# Substitutions in a minibinder against a ribonuclease P protein

The target is the ribonuclease P protein component from Thiothrix sp.

Target sequence: MLSIYTLPKSSRLLTKADFDLVFTDAKSFRDRKYTLLVRKSDQETARIGFILAKKKVRLSVDRNRIRRVVRESFRHWRAELPIVDMIFISQPGLASMPNLKLFPSLDKQWSRIISTMPK

Starting binder: MNEKKKEFLLIVSNIFGLVPDDPGFRKRFEELLKEIREHGGDKKEREELEKKLLKIIYAMEEEGFIEIDEEN

Structure prediction before any mutation:
């Protein structure tokens, strides 16, 4: 694992400055239990970051599950997505949303992003 | 209200759903929304309001109310 000490460009996808831009200049793609904020970028590929409310997604196992599901869904769609920076934002009730509902909801949002954002 | 001001208000309202039941943070966000409605159409004032939003977001993270993670 000799190269694991250097972070690849993909592991630095959203710097603080990148988060700042998405927070202030984005389109919203909403589900009742979460929001995706999406901003066109000049990078090489789509990137995603997370903001999860600890008081509403109280258990760390639920926060970790949500990140895993969203990352897995994102990786599956990444080649089709436009070049955007995204933030996944928890909304109240996300903790109780099962994977069986979260995956189809995300598929719908990726499709909306593809049809809405310029390539 | 112009289109850019409406978009900014929508972003802030989506982030407002992250705010804990803490009266201090709720008051700060409510005051920010009022300022945006009154001043958010002016480009220079909009930039100052964006800085206030960012400060509130990062204060919530520092106090442990939210987790901010990047995709690896």
């Amino acid at each position: 694992m000799l190269s694991i000490y250097t972070l690849p460009k993909s592991s630095r996808l959203l710097t603080k400055a990148d988060f700042d831009l998405v927070f202030t200049d984005a389109k919203s793609f909403r589900d009742r239990k979460y929001t995706l904020l999406v901003r066109k970028s000049d990078q090489e590929t789509a990137r995603i970051g997370f903001i999860l409310a600890k008081k509403k997604v109280r258990l760390s196992v639920d926060r970790n599950r949500i990140r895993r599901v969203v990352r897995e869904s994102f990786r599956h769609w990444r080649a089709e997505l436009p070049i955007v920076d995204m933030i996944f934002i928890s909304q109240p009730g996300l903790a109780s949303m099962p994977n069986l509902k979260l995956f189809p909801s995300l598929d719908k949002q990726w499709s909306r992003i593809i049809s809405t954002m310029p390539k | 209200m112009n289109e850019k001001k409406k978009e900014f208000l929508l972003i802030v309202s989506n982030i407002f759903g992250l705010v804990p039941d803490d009266p201090g943070f709720r008051k700060r966000f409510e005051e920010l929304l009022k300022e945006i409605r009154e001043h958010g159409g002016d480009k220079k004032e909009r930039e100052e309001l964006e800085k206030k939003l960012l400060k509130i977001i990062y204060a919530m993270e520092e106090e442990g109310f939210i987790e901010i993670d990047e995709e690896n």

All structures and binding outcomes here come from computation, not from experiment.

## Trial 1

Here Y to L at position 58 and E to M at position 67 were examined. Predicted binding was greatly diminished, so the starting design remained the template, the best design so far. In helix 3, L58 lost the tyrosine's hydrogen bond to target D20. On the binder's strand, M67 kept the backbone pairing with target L52 but, being uncharged, gave up salt bridges to target R63 and R67. Either loss may have mattered.

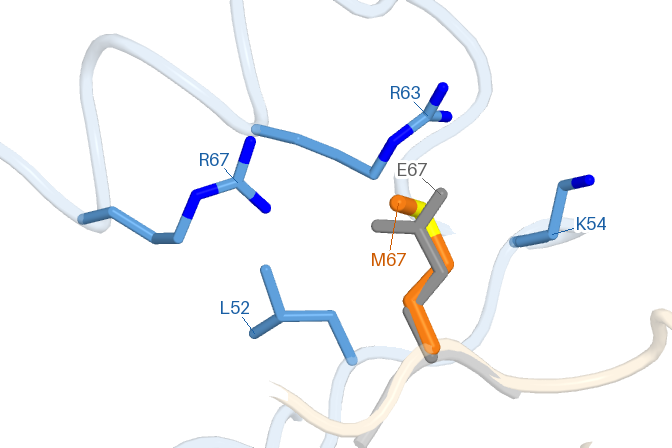
E to M at position 67 near target L52, K54, R63 and R67, with the old side chain gray, the new one orange and target residues blue. Only one of the repeated predictions is pictured each time, with dashes for its possible hydrogen bonds; only those that persist from model to model count as bonds in the text.

## Trial 2

Judged against the template, the variant with N to S at position 14 and D to E at position 21 had a firmer predicted hold. Both were carried forward. In helix 1, the smaller S14 retained hydrogen bonds to target R30 and Q91 but not S28. Loop position 21 had no stable contact before or after. A salt bridge appeared between binder K4 and target D25, but the contacts did not clearly explain the gain.

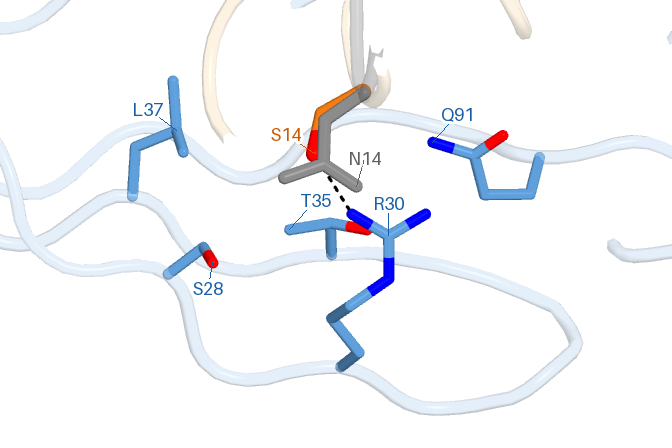
N to S at position 14 near target S28, R30, T35 and Q91.

## Trial 3

Once F to Q at position 8, S to M at 14 and L to F at 18 were introduced in helix 1, predicted binding became much weaker. The template stayed. Q8 lost a marginal contact, M14 lost the hydrogen bonds to target R30 and Q91, and F18 exchanged target I51 for S90. Binder G17 and V19 also lost backbone hydrogen bonds to target K56, suggesting that the added bulk displaced this segment.

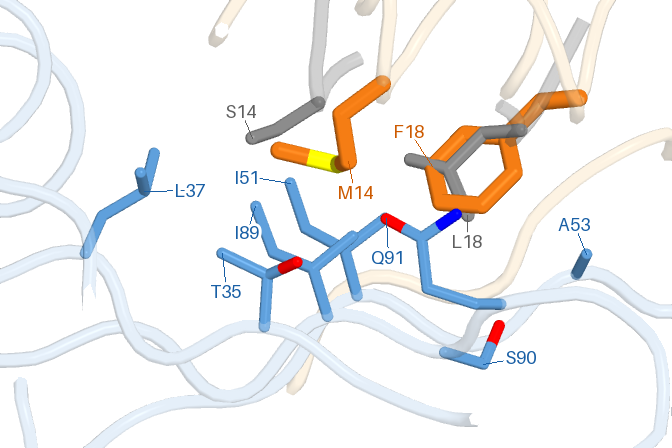
S to M at position 14 and L to F at 18 near target T35, I51, I89 and Q91.

## Trial 4

Following I to S at position 11 and D to E at 69, the target was predicted to be bound worse, and both were dropped. In helix 1, I11 had touched target F23, D25, A26 and L37; the small, polar serine reached only L37. In the binder's tail, E69 kept a salt bridge to target R71 but lost the one to R67.

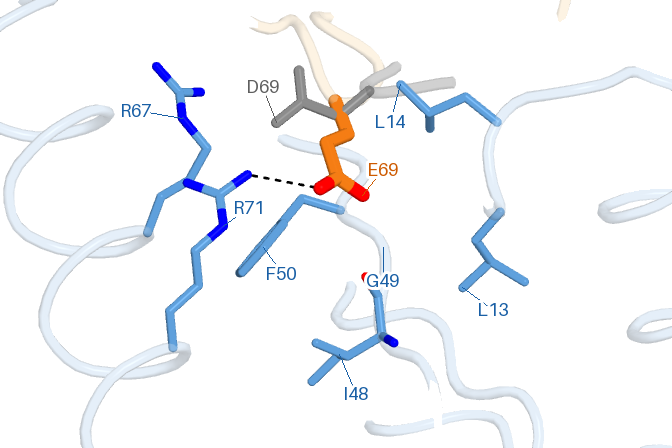
D to E at position 69 near target F50, R67 and R71.

## Trial 5

Introducing I to F at position 11 and E to R at 50 sharply lowered predicted binding, leaving the template unchanged. F11 kept most of the isoleucine's contacts, and R50 in helix 3 reached target F23 as well as T24. Binder I15 shifted off target F23 and L18 off target A53, perhaps reflecting crowding by the larger side chains.

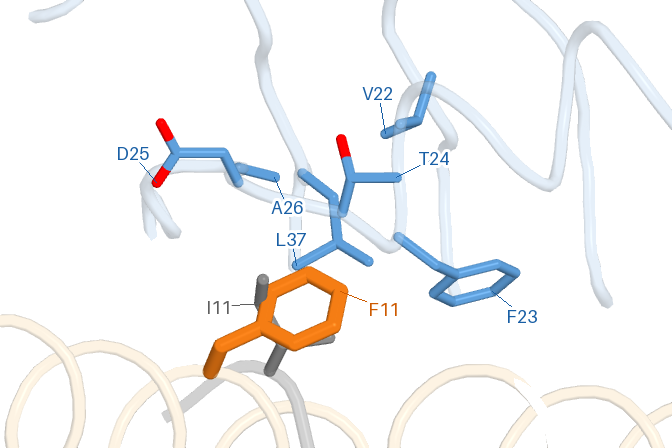
I to F at position 11 near target F23, A26 and L37.

## Trial 6

Here G to R at position 17, L to F at 18 and I to V at 57 were examined. Predicted binding was greatly diminished, and none was kept. At the end of helix 1, R17 brought positive charge close to target R30, a likely repulsion, and F18 again lost target I51. In helix 3, the shorter V57 only grazed target F23, which isoleucine had rested against.

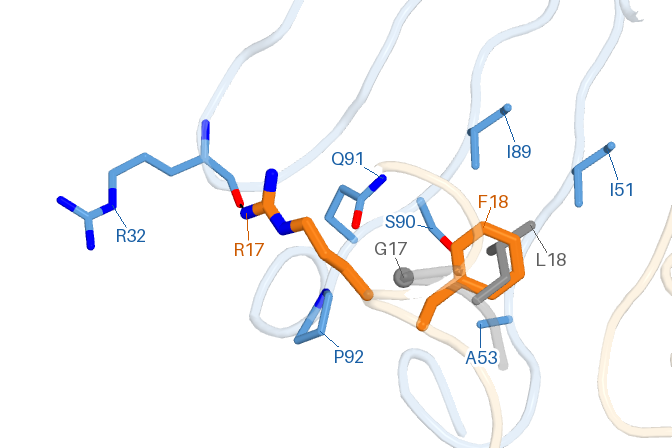
G to R at position 17 and L to F at 18 near target R32, I51, I89 and Q91.

## Trial 7

With S to E at position 13, G to N at 17 and E to V at 70, the predicted hold was firmer, and this variant became the template. N17 traded glycine's backbone hydrogen bond to target K56 for a hydrogen bond to target Q91 and contact with P92. In the tail, V70 offered target F19 a nonpolar partner in place of an acid. Both plausibly helped, while E13 in helix 1 made no lasting contact.

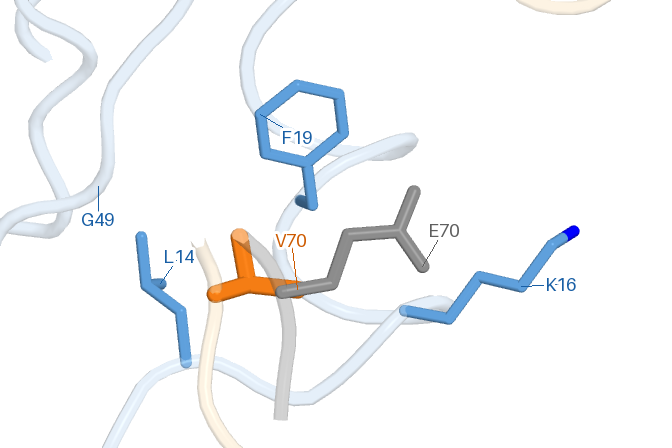
E to V at position 70 near target L14, K16 and F19.

## Trial 8

Once L to Y at position 10, I to A at 11 and E to N at 71 were introduced, the binder was predicted to be neither tighter nor weaker. The template stayed. Y10 touched target R30 as leucine had, A11 lost target F23 and A26, and N71 in the tail gained a backbone hydrogen bond to target L13. Either a small residue at position 11 was tolerable or gains elsewhere offset it.

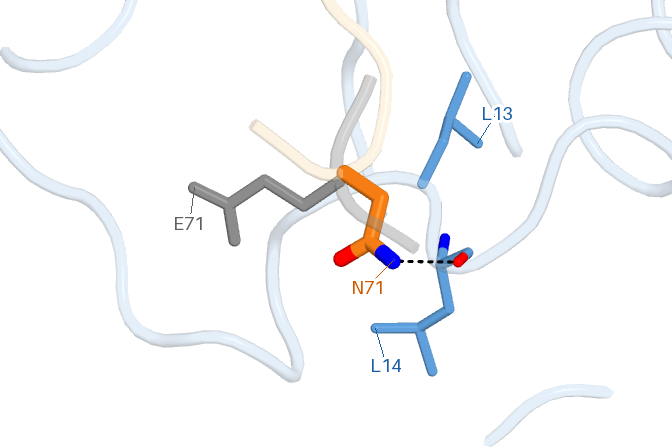
E to N at position 71 near target L13 and L14.

## Trial 9

Following E to W at position 7, V to W at 19 and I to Y at 68, predicted binding was far worse, and all were discarded. In helix 1, W7 lost the glutamate's hydrogen bonding to target S28. Loop residue W19 newly reached target A53 and K55, and strand residue Y68 added target K16 and I51 to its contact with F19. Binder Y58 lost packing against target F19 and D20, so the new rings may have disturbed an existing fit.

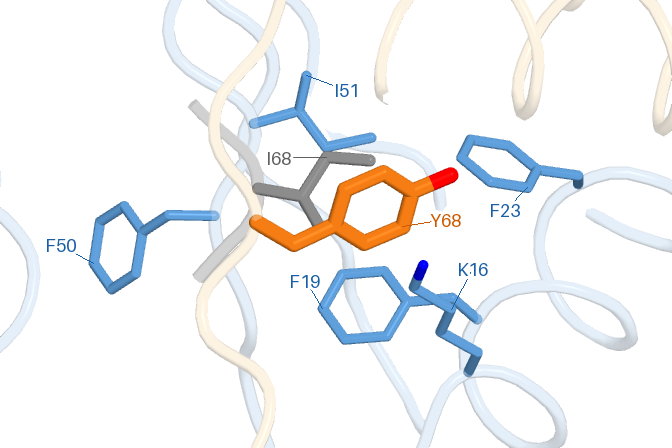
I to Y at position 68 near target K16, F19 and I51.

## Trial 10

Introducing S to N at position 14, G to W at 64 and E to Y at 67 sharply lowered predicted binding, and the template stood. The variant could not be placed reliably on the target, so its contacts were unknown. Tyrosine could not supply E67's salt bridges to target R63 and R67, and tryptophan may have strained the loop before the strand. N14 had been accommodated in the starting design.

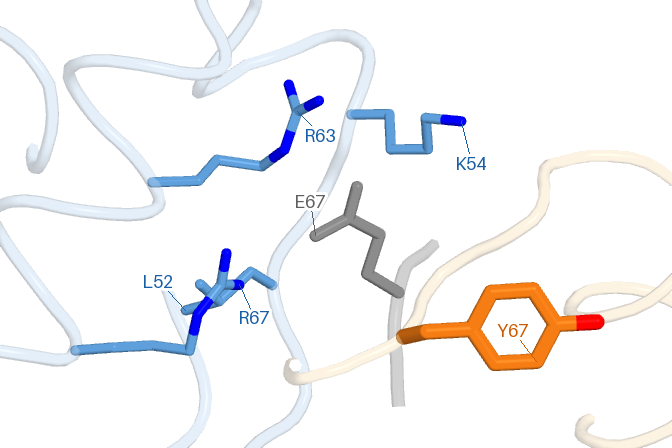
E to Y at position 67 near target L52, K54, R63 and R67, with the variant superimposed on the template's pose.

## Trial 11

Here E to T at position 50 and D to E at 69 were examined. Predicted binding was essentially unaffected, and neither was kept. T50 still touched target T24 and added F23. E69 preserved the backbone pairing with target F50 and salt bridges to target R67 and R71, suggesting that either acid could serve.

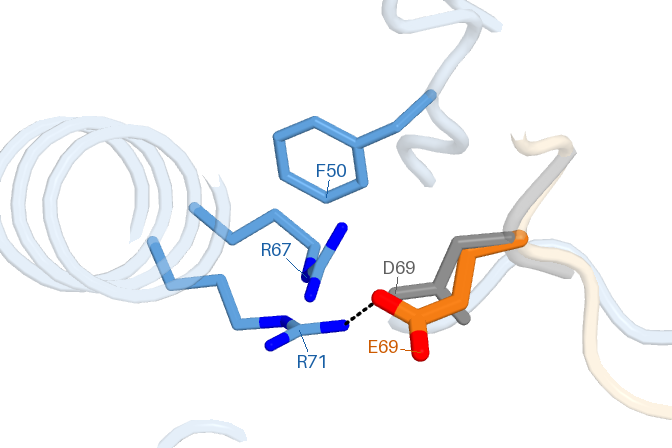
D to E at position 69 near target F50, R67 and R71.

## Trial 12

Judged against the template, the variant with P to K at position 20 and V to K at 70 had a firmer predicted hold. Both were carried forward. K70 lay against target K16 as well as F19, probably using its long hydrocarbon stem. Loop position 20 remained out of steady contact, but neighboring binder E21 gained a salt bridge to target K56, possibly because removing proline freed the loop.

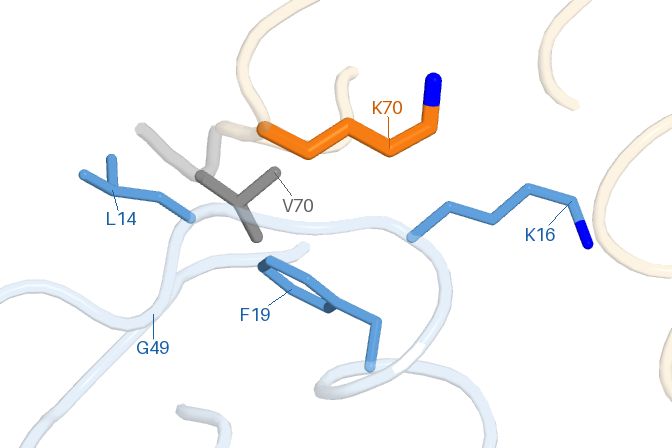
V to K at position 70 near target L14, K16 and F19.

## Trial 13

Once L to M at position 10 and Y to M at 58 were introduced, predicted binding became weaker, and the template stayed. M10 made fuller contact with target R30, but M58 only skimmed target K16 and F19 and lost the hydrogen bond to target D20. As in trial 1, removing the tyrosine's ring and hydroxyl accompanied a decline.

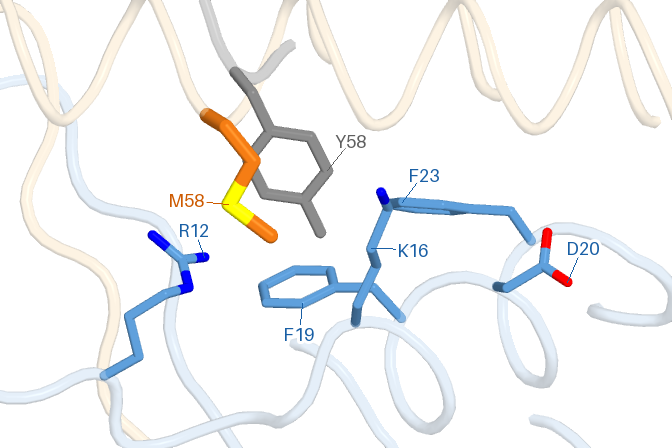
Y to M at position 58 near target K16, F19 and D20.

## Trial 14

Following S to D at position 14 and D to E at 69, the target was predicted to be bound about as well as before, so the template stood. D14 kept the serine's hydrogen bonds to target T35 and Q91 and added a salt bridge to target R30. E69 lost its salt bridge to target R67, so gain and loss may have canceled.

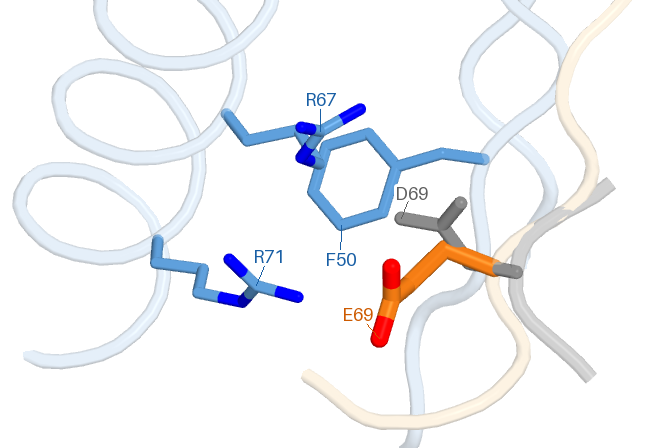
D to E at position 69 near target F50, R67 and R71.

## Trial 15

Introducing I to A at position 66 and I to W at 68 lowered predicted binding, and both were dropped. These strand isoleucines had each rested against target I51. A66 scarcely reached it, while W68 kept it but exchanged target F19 for F23. Medium-sized aliphatic side chains appeared to fit this patch better.

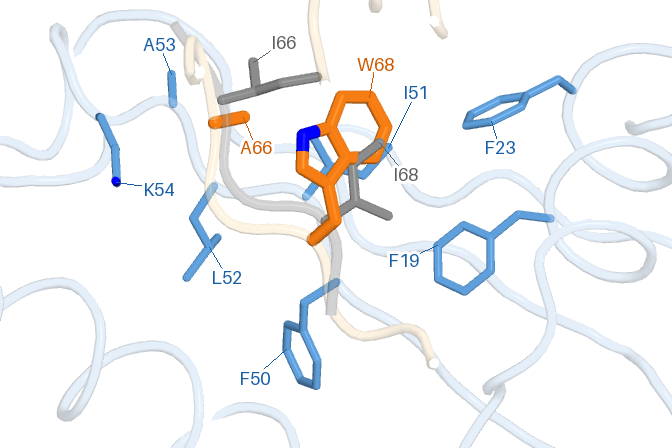
I to A at position 66 and I to W at 68 near target F19, F23 and I51.

## Trial 16

Here I to E at position 66 and E to D at 67 were examined. Predicted binding was diminished, and neither was kept. Both positions retained their contacts, including the salt bridges to target R63 and R67. However, E66 put a charge against nonpolar target I51, and binder E71 lost its backbone pairing with target L14; either could have been costly.

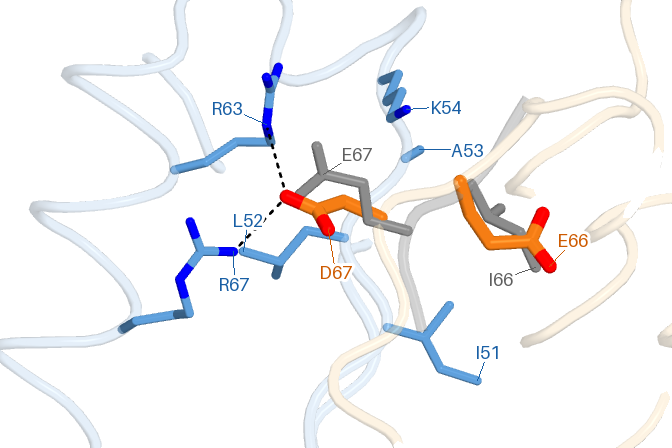
I to E at position 66 and E to D at 67 near target I51, L52, R63 and R67.

## What the predictions favor

The best design came from trial 12, with a confidently modelled interface and far better predicted binding than the start. It carried E13, S14, N17, K20, E21 and K70.

Final binder: MNEKKKEFLLIVESIFNLVKEDPGFRKRFEELLKEIREHGGDKKEREELEKKLLKIIYAMEEEGFIEIDKEN

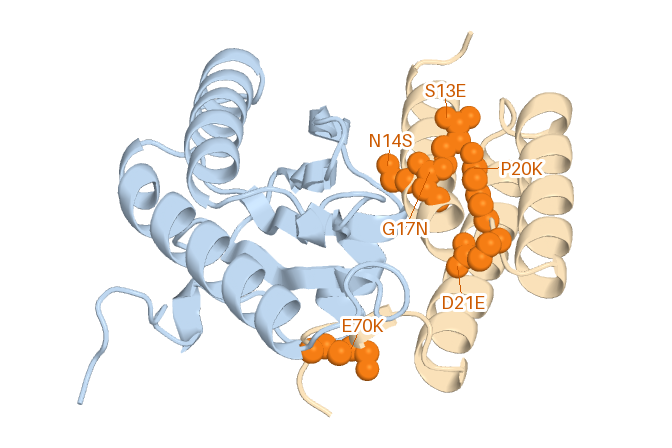
The final complex, with the target pale blue, the binder pale orange and side chains that differ from the start as orange spheres.

Since substitutions were always combined, individual preferences remain inferences. The predictions favor a binder strand and tail paired with the backbone of target F50, L52 and K54. Binder positions 67 and 69 suit acids facing target R63, R67 and R71, with glutamate preferred at 67. Isoleucines at 66 and 68 cover target I51 and F19, and lysine at 70 lies along target K16 and F19.

In binder helix 3, the predictions favor Y58 hydrogen bonding to target D20, with L54 and I57 against target F23. In helix 1, they favor a small polar residue at 14 and asparagine at 17 near target T35 and Q91, and leucine at 18 against target A53 and I89. Binder I11 covers target F23, A26 and L37, although alanine was tolerated in one combination.

They argue against new aromatic bulk at binder positions 11, 18 and 68, arginine at 17 near target R30, shrinking or charging I66, and removing either Y58 or the acid at 67.